Antibody Fv design against a Niabella PepSY-like domain

The target is a PepSY-like domain-containing protein from Niabella, possibly a single domain of it. Its site is a largely acidic stretch of strands and adjoining loops. All structures and binding effects here are predictions from computer-modelled interfaces, and none is measured.

Target sequence: MKTITIIFMFLFAGNNIHAQEVQPKNVPSIIINALQLKFPKAGDVVWELEKGLYKAEFEIGRLEYEVWLDYSGKVKRWKQDFDKEQLPDAVKLSIRKSFDGFVPSSVERLQEGRSVFYKMRLTKSKEKHKVLFTENGKLLSDQVL

Starting Fv, numbered sequentially along each chain: VH: QVQLVQSGAEVKKPGSSVKVSCKASGYIFTNSYSHWVRQAPGQGLEWMGWIRPGDGVTQYNEKFKGRVTITADKSTSTAYMELSSLRSEDTAVYYCARFIIKKSYWGQGTTVTVSS VL: DIQMTQSPSSLSASVGDRVTITCKASQNISSKLAWYQQKPGKAPKSLISSANKLQSGVPSRFSGSGSGTDFTLTISSLQPEDFATYFCQQKYGNLRTFGQGTKVEIK

The predicted pose of the binder on its target:
């Protein structure tokens, strides 16, 4: 329950605080170097300061990434655009069982520590959901839109 | 300050080719994408393609595939767009552009007129 | 390919009017949509990114909304300098396709 609550609030954290843009020259080198080590193909990075974390936004192969680093350069969490065809089989199965006939879209892969999650929209006719799955297919959140 | 400075206006005959240049400054050219967008008189914006100058990878709008070639010279930080087999409907202003998350930068445009 | 359809193609409005321009995507593009303003003889200028993020230096009378397939650009109180053509651009797929544009004319 505590871990689920933290993850749920993380996925909606952007609702309540505006990030402030930071010029790259004002980002500590330890943080820039940490990003470059994990994402060597990152370029044109836009930096923001958000609740004491440095947030990097960039594209690789036209896929959007967001990465949050603390002041020591540790990557706390990151998310990327994700191809629905690459969803884990367990997630695909869970969608079929609980959302039969729904079409996934706007799929994102989120990672926090060792934990991986998949956020998406599910649509069938006029019925719309915003859902969050673990990589093992457990439904953590379901918001009817 | 990001700047994209394009070559001057061109007048061309049908069947010929045009090559437009775009000199970039104020950012790391090899860490970005260079885009080309055109606009015919009184018409909307039409994306033509991009190049990633760092490794030379390109992607083209299918409409122009086979007639457009986008290249880059890393040593001069200059991107090029060449359009071949010109037709009168290729008369347009041609822009180079840099599209990044939350920002865009545009060259001043290069007018290409195709007439007999 | 992701098709972007704007409406209306043109409109006439008076200073002080509220102007609304819509853009529809042929598939879900999340919030990966930008709005541009273009004045005659000038390169386009970015107004809004990520569907609703106002660019620095852009007047607050401009706002964007929407996600998925339906997007709206709103000018709350039209000013004389807002006479221009407006374009949406999707940033979701491999292509960077534009809507066909909406010309806003001041009466």
């Amino acid at each position: 329950m505590k871990t689920i609550t933290i993850i749920f609030m993380f996925l909606f954290a952007g609702n309540n605080i505006h990030a402030q843009e930071v010029q790259p020259k004002n980002v500590p080198s330890i943080i820039i170097n940490a990003l470059q080590l994990k994402f060597p193909k990152a370029g044109d990075v836009v930096w923001e300061l958000e609740k004491g974390l440095y947030k990097a936004e960039f594209e690789i192969g036209r896929l959007e990434y967001e990465v949050w680093l603390d002041y020591s350069g540790k990557v706390k969490r990151w998310k990327q655009d994700f191809d629905k065809e690459q969803l884990p089989d367990a997630v695909k199965l869970s969608i079929r069982k609980s959302f039969d006939g729904f079409v996934p879209s706007s799929v994102e892969r989120l990672q926090e520590g060792r934990s991986v999650f998949y956020k998406m929209r599910l649509t069938k006719s006029k019925e719309k959901h915003k859902v969050l799955f673990t990589e093992n297919g457990k439904l953590l959140s379901d918001q009817v839109l | 300050q990001v700047q994209l400075v394009q070559s001057g206006a061109e007048v061309k005959k049908p069947g010929s080719s045009v090559k437009v240049s775009c000199k970039a400054s104020g950012y790391i050219f090899t860490n970005s994408y260079s885009h080309w967008v055109r606009q015919a008189p009184g018409q909307g914006l039409e994306w033509m393609g991009w190049i990633r100058p760092g490794d030379g990878v390109t992607q083209y709008n299918e409409k122009f595939k086979g007639r457009v070639t986008i290249t880059a010279d890393k040593s001069t930080s200059t991107a090029y767009m060449e359009l071949s087999s010109l037709r009168s409907e290729d008369t347009a202003v041609y822009y180079c552009a840099r599209f990044i998350i939350k920002k865009s930068y545009w060259g001043q445009g290069t007018t290409v007129t195709v007439s007999s | 390919d992701i098709q972007m359809t704007q409406s209306p193609s043109s409109l006439s409005a008076s200073v002080g009017d509220r102007v609304t321009i819509t853009c529809k995507a042929s598939q879900n593009i999340s919030s990966k949509l930008a709005w541009y303003q273009q004045k005659p003889g000038k390169a386009p200028k970015s107004l809004i990114s990520s569907a609703n993020k106002l660019q620095s230096g852009v007047p607050s009378r401009f706002s964007g909304s929407g996600s998925g397939t339906d997007f709206t650009l709103t000018i709350s109180s039209l000013q004389p300098e807002d006479f221009a053509t407006y374009f949406c651009q999707q940033k979701y797929g491999n292509l960077r396709t534009f809507g066909q544009g909406t010309k806003v004319e001041i009466k």

Residues labelled heavy or light belong to the binder, and all others to the target. Initially, heavy Ser32 hydrogen-bonds to Asp44, while heavy Ile100 and Ile101 lie against Asp44, Val46, Glu57 to Glu59 and Glu64. Salt bridges join heavy Arg98 to Asp44, heavy Lys102 to Glu57, heavy Lys103 to Glu21, light Lys32 to Asp81 and light Arg96 to Glu59. Each mutant is compared with the parent, the best design so far.

With heavy p.Phe99Tyr installed, the Fv is predicted to be an inferior binder. Neither ring at this CDR-H3 position holds a steady target contact, and light Ser30 gains a hydrogen bond to Ser106, so the contacts do not explain the decline. The parent stays.

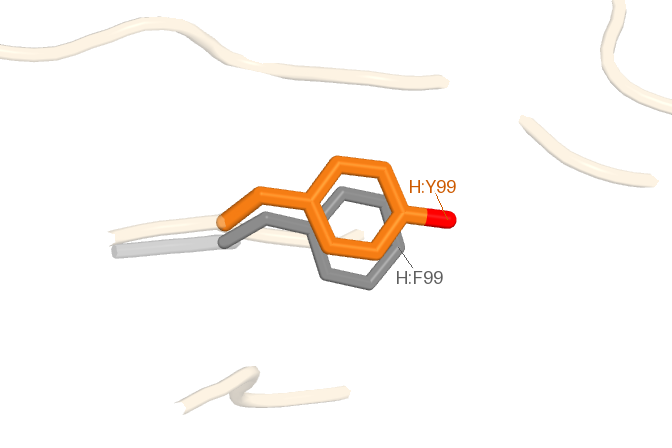
Heavy p.Phe99Tyr, with the old side chain gray and the new one orange; target residues, blue in close-ups, are too distant to appear here. These views use one predicted model apiece and draw its polar contacts as dashes; a bond that most other predictions lack is treated as absent in the text.

The mutant combining heavy p.Gln59Phe, p.Arg98Leu and p.Ile101Leu with light p.Arg96Tyr is predicted to bind far less tightly than the parent. It has no reliable modelled pose. Heavy Gln59 has no steady contact to lose, but the two arginines supply salt bridges and heavy Ile101 rests on the strands. Removing positive charge from an acidic interface is a plausible cause, though no substitution is isolated. The set is dropped.

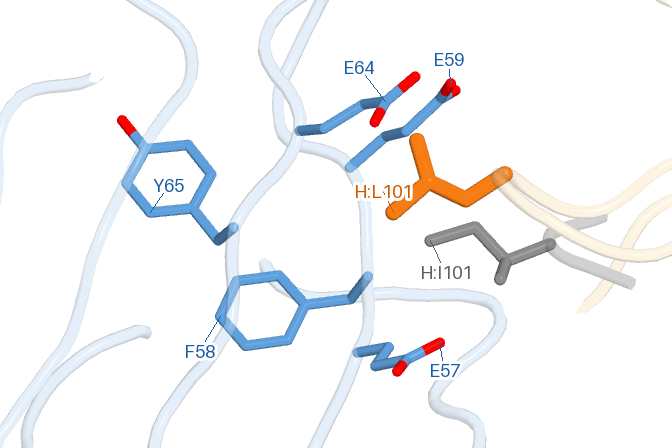
Heavy p.Ile101Leu beside Glu57, Phe58, Glu59 and Glu64.

When heavy p.Asn31Leu, p.Arg52Phe and p.Ile100Thr and light p.Lys32Asn are introduced, predicted binding improves. The pose shifts. In CDR-H1, heavy Leu31 packs against Gln36 and forms a backbone-to-backbone hydrogen bond with Asp44, where the asparagine only grazed the loop. Heavy Phe52 brushes Ala42 and Gly43, whereas the arginine had no steady partner, and heavy Thr100 keeps the Val46 contact. Light Asn32 leaves Glu64 and Asp81 for Arg62.

Elsewhere, heavy Ile28 reaches Pro24 and heavy Lys102 meets Val46, while the bridges to Glu21 and Glu59 disappear. Better packing may outweigh the lost charge pairs, but the credit belongs to the group. All four substitutions enter the parent.

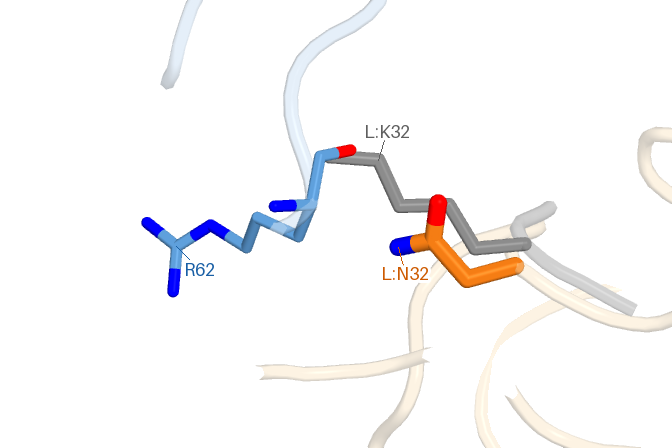
Light p.Lys32Asn beside Arg62, with the old binder laid onto the new pose.

Once heavy p.Gly54Lys is introduced, the predicted interaction strengthens. Glycine has no steady contact from this CDR-H2 position, but the long lysine side chain hydrogen-bonds to Gln36 and the Pro40 backbone. Heavy Tyr33 also gains a hydrogen bond to the Lys41 backbone, and it and heavy Phe52 settle against Gly43. The lysine probably helps seat the heavy chain on this loop, and it is carried forward.

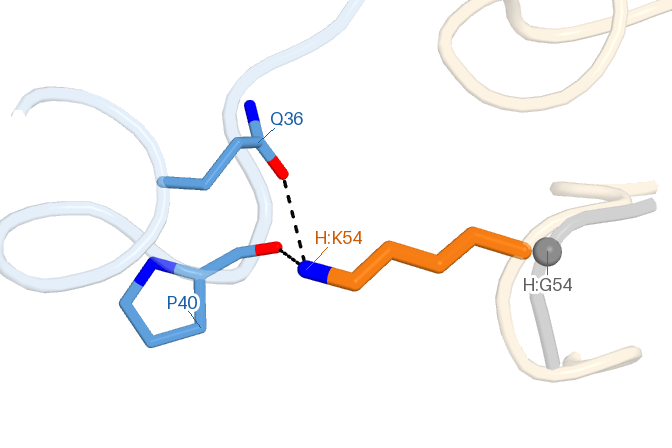
Heavy p.Gly54Lys with Gln36 and Pro40.

For the mutant carrying heavy p.Arg98Gly and p.Thr100Ile with light p.Asn32Gln and p.Lys53Asp, predicted association is disfavored relative to the parent. Heavy Arg98 loses its bridge to Asp44 and light Lys53 its bridge to Glu64. Heavy Ile100 touches Asp44 as the threonine does, and light Gln32 trades Arg62 packing for a hydrogen bond to Glu64. Heavy Asp55 gains a bridge to Lys41, but heavy Ser32 and Lys102 lose contacts with Asp44 and Val46, respectively. The lost bridges may matter most, though the effects cannot be separated. None of the four is kept.

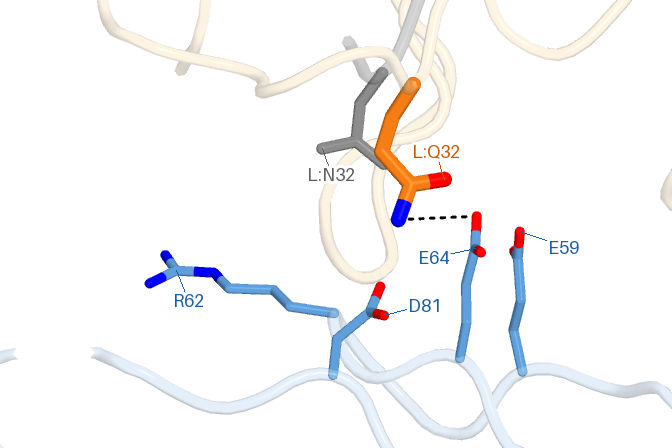
Light p.Asn32Gln among Glu59, Arg62, Glu64 and Asp81, with the old binder laid onto the new pose.

With heavy p.Ser32Asp installed, the Fv is expected to be a far inferior binder. Serine hydrogen-bonds to Asp44; aspartate bonds to that residue's backbone but brings two negative charges together. The heavy Arg98 bridge disappears, as do the bonds from heavy Tyr33 and Lys54 to the loop backbone. Repulsion probably unsettles the whole patch, so serine stays.

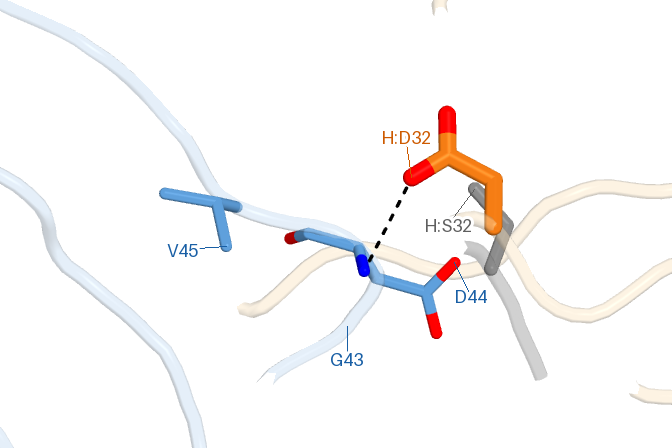
Heavy p.Ser32Asp beside Gly43, Asp44 and Val45.

The heavy p.Lys54Leu mutant binds less tightly than the parent in the model. Leucine still reaches Gln36, but its hydrocarbon side chain cannot replace either of lysine's hydrogen bonds. The position appears to need a donor as well as bulk, and lysine is retained.

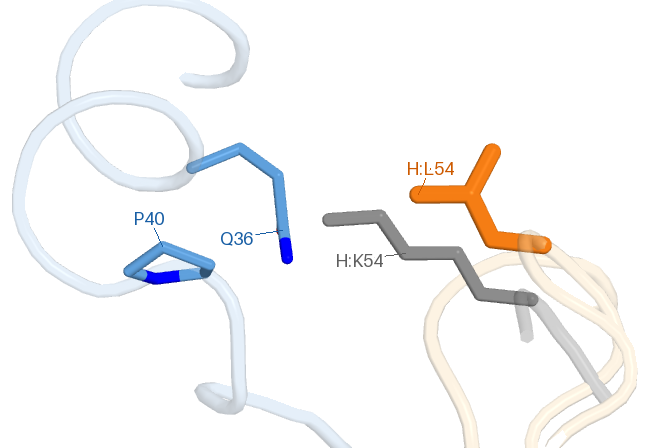
Heavy p.Lys54Leu with Gln36 and Pro40.

When heavy p.Leu31Phe, p.Tyr33Asn and p.Lys54Asn and light p.Tyr92Ile are introduced, predicted binding declines sharply. No dependable pose emerges. In the parent, the three heavy residues hold Gln36 and the loop from Pro40 to Asp44, while light Tyr92 packs against and hydrogen-bonds to Arg62. A bulkier ring and two shorter side chains may spoil the fit to that loop, but individual costs are unknown. The parent is unchanged.

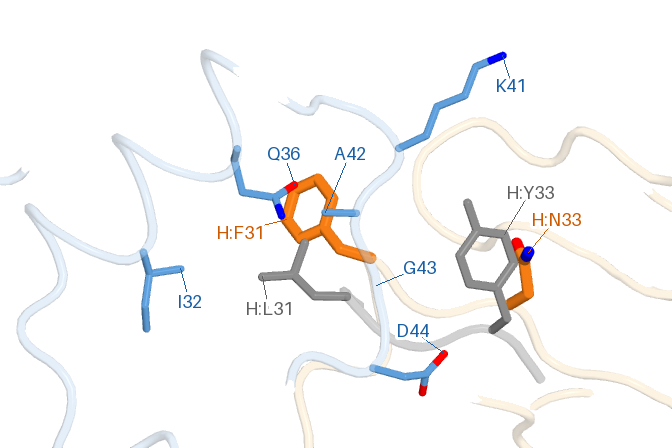
Heavy p.Leu31Phe and p.Tyr33Asn near Gln36 and Lys41 to Asp44, with the mutant laid onto the parent's pose.

Once heavy p.Phe99His is introduced, the modelled interaction strengthens. Either ring only grazes Asp44. Elsewhere, heavy Asp55 gains a bridge to Lys41 and light Asn32 a hydrogen bond to the Arg62 backbone. Lost are the bridges from heavy Lys102 to Glu57 and light Lys91 to Glu59, and the light Tyr92 hydrogen bond. This exchange does not clearly explain the gain. A smaller ring may let CDR-H3 settle differently, which would also fit the decline with the larger tyrosine on the starting design. Histidine joins the parent.

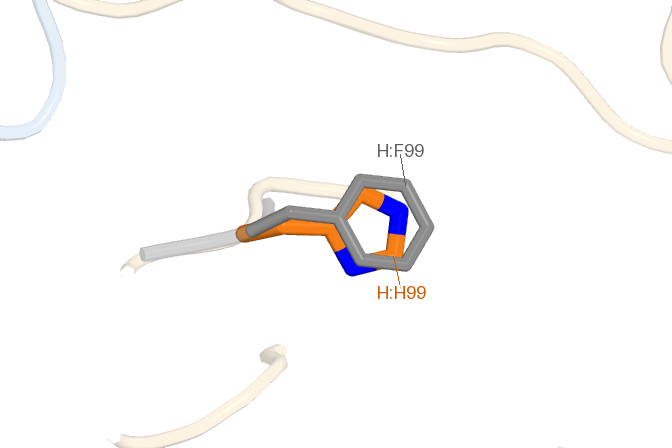
Heavy p.Phe99His, with no target residue close enough to draw.

For the mutant carrying heavy p.Ser32Asp, p.Phe52Ser and p.Asp55Gly with light p.Ser50Trp, predicted association is strongly disfavored. The model cannot place it reliably. The substitutions remove the ring lying on Lys41 and Gly43, the carboxylate paired with Lys41, and the hydroxyl bonded to Glu64. Heavy p.Ser32Asp is costly even alone, so the other three cannot be judged from this result. All are discarded.

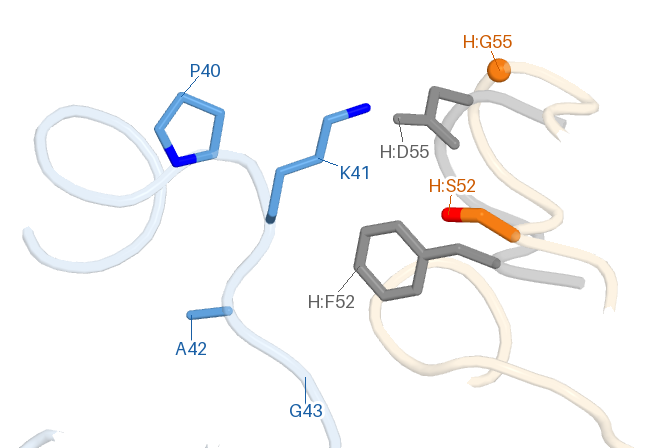
Heavy p.Phe52Ser and p.Asp55Gly near Pro40 to Gly43, with the mutant laid onto the parent's pose.

With light p.Asn32Ile installed, the Fv is predicted to be a roughly equivalent binder. This CDR-L1 position exchanges a hydrogen bond to the Arg62 backbone for packing against the same residue, and light Tyr92 adds a bond to Arg62 through its own backbone. These changes appear to balance, and asparagine stays.

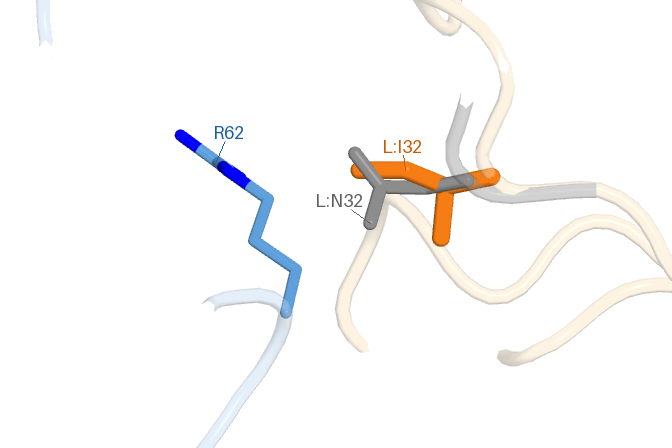
Light p.Asn32Ile beside Arg62.

The mutant combining heavy p.Ser32Glu, p.Tyr33Lys and p.Ile101Met with light p.Tyr92Glu is expected to bind much less tightly than the parent. Its pose is unresolved. Glutamate at heavy 32 may repel Asp44 as aspartate seems to. The mutant also gives up the tyrosines on Gly43 and Arg62 and the branched side chain spanning Val46 and Glu57 to Glu59, so the cause is uncertain. It is set aside.

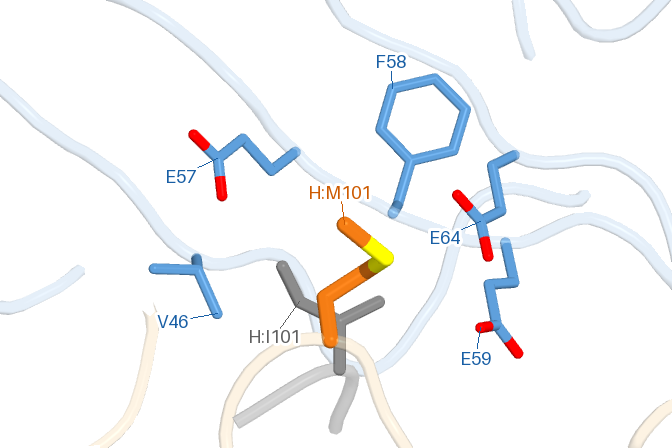
Heavy p.Ile101Met with Val46, Glu57, Phe58, Glu59 and Glu64.

When heavy p.Leu31Ser is introduced, computed binding declines steeply. The backbone hydrogen bond to Asp44 survives, but packing on Gln36 does not. Heavy Phe52 also loses Lys41, heavy Lys54 loses Gln36 and heavy Ile101 loses Val46. This single substitution suggests that leucine's nonpolar bulk supports contacts well beyond its own. Leucine remains.

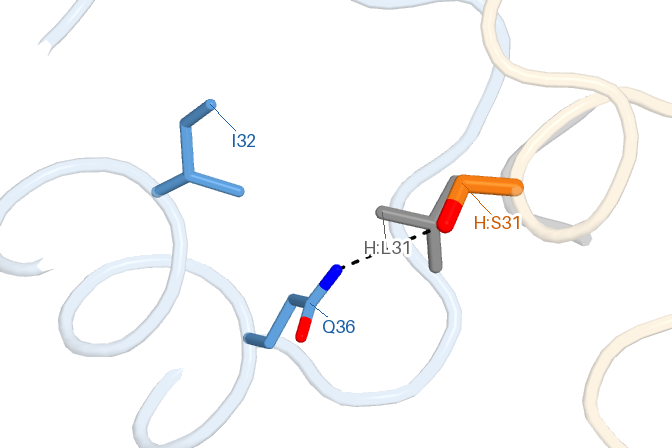
Heavy p.Leu31Ser near Ile32 and Gln36.

Once heavy p.Ile28Arg is introduced, the predicted interaction persists essentially unaltered. Isoleucine packs on Pro24, whereas arginine hydrogen-bonds to its backbone and lies against the target's Ile32. This CDR-H1 position seems to accept either arrangement, and the parent keeps isoleucine.

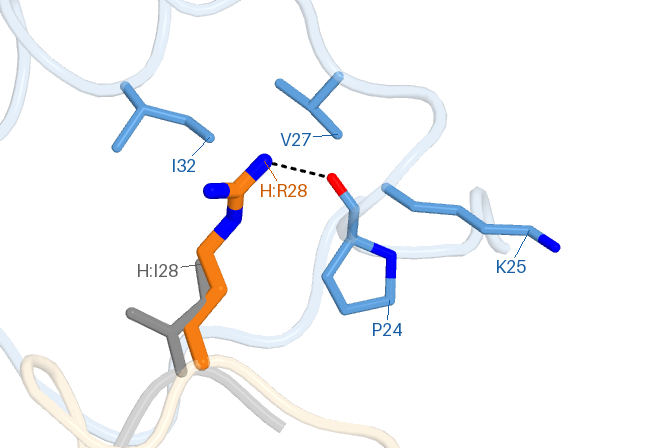
Heavy p.Ile28Arg with Pro24, Lys25, Val27 and Ile32.

For the heavy p.Ser32Ala mutant, predicted association is on par with the parent. Alanine loses the hydrogen bond and makes only glancing contact with Asp44, while the light Tyr92 backbone gains a bond to Arg62. Given the aspartate result, being small and uncharged seems more important here than having a hydroxyl. Serine is retained.

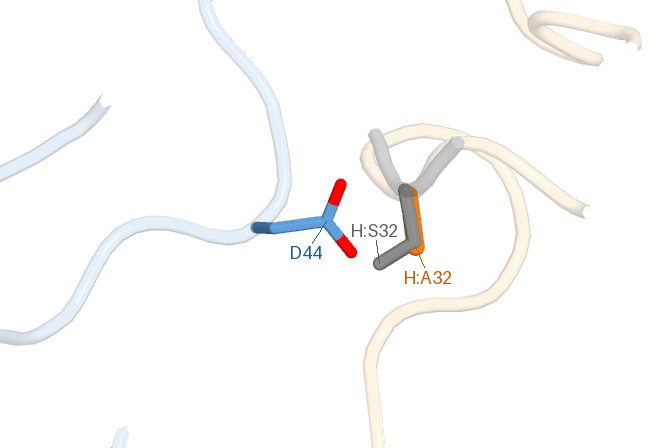
Heavy p.Ser32Ala beside Asp44.

The best design carries heavy p.Asn31Leu, p.Arg52Phe, p.Gly54Lys, p.Phe99His and p.Ile100Thr with light p.Lys32Asn. It is predicted to bind far better than the starting Fv, and its interface is modelled with confidence.

Final sequence: VH: QVQLVQSGAEVKKPGSSVKVSCKASGYIFTLSYSHWVRQAPGQGLEWMGWIFPKDGVTQYNEKFKGRVTITADKSTSTAYMELSSLRSEDTAVYYCARHTIKKSYWGQGTTVTVSS VL: DIQMTQSPSSLSASVGDRVTITCKASQNISSNLAWYQQKPGKAPKSLISSANKLQSGVPSRFSGSGSGTDFTLTISSLQPEDFATYFCQQKYGNLRTFGQGTKVEIK

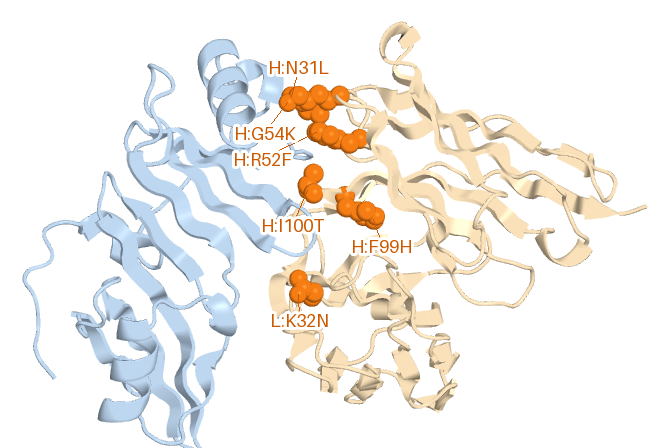
The whole final complex, with the target pale blue, the binder pale orange and side chains that differ from the start as orange spheres.

The predictions favor a heavy chain seated on Gln36 and the loop from Pro40 to Asp44. Single substitutions support nonpolar leucine at heavy 31, a long hydrogen-bond donor such as lysine at heavy 54, a small neutral residue at heavy 32 and, for less clear reasons, histidine at heavy 99. Heavy 28 tolerates isoleucine or arginine, and light 32 asparagine or isoleucine.

Other preferences rest on modelled contacts and grouped substitutions. Aromatic heavy Tyr33 and Phe52 cover the loop, heavy Thr100 and Ile101 pack around Val46, and light Tyr92 lies on Arg62. Complementary charges pair heavy Arg98 with Asp44, heavy Asp55 with Lys41, heavy Lys102 with Glu48 and light Lys53 with Glu64, which also bonds to light Ser50. The predictions disfavor an acid at heavy 32, serine at heavy 31, leucine at heavy 54, tyrosine at heavy 99 and the replacement of several of these anchoring residues at once.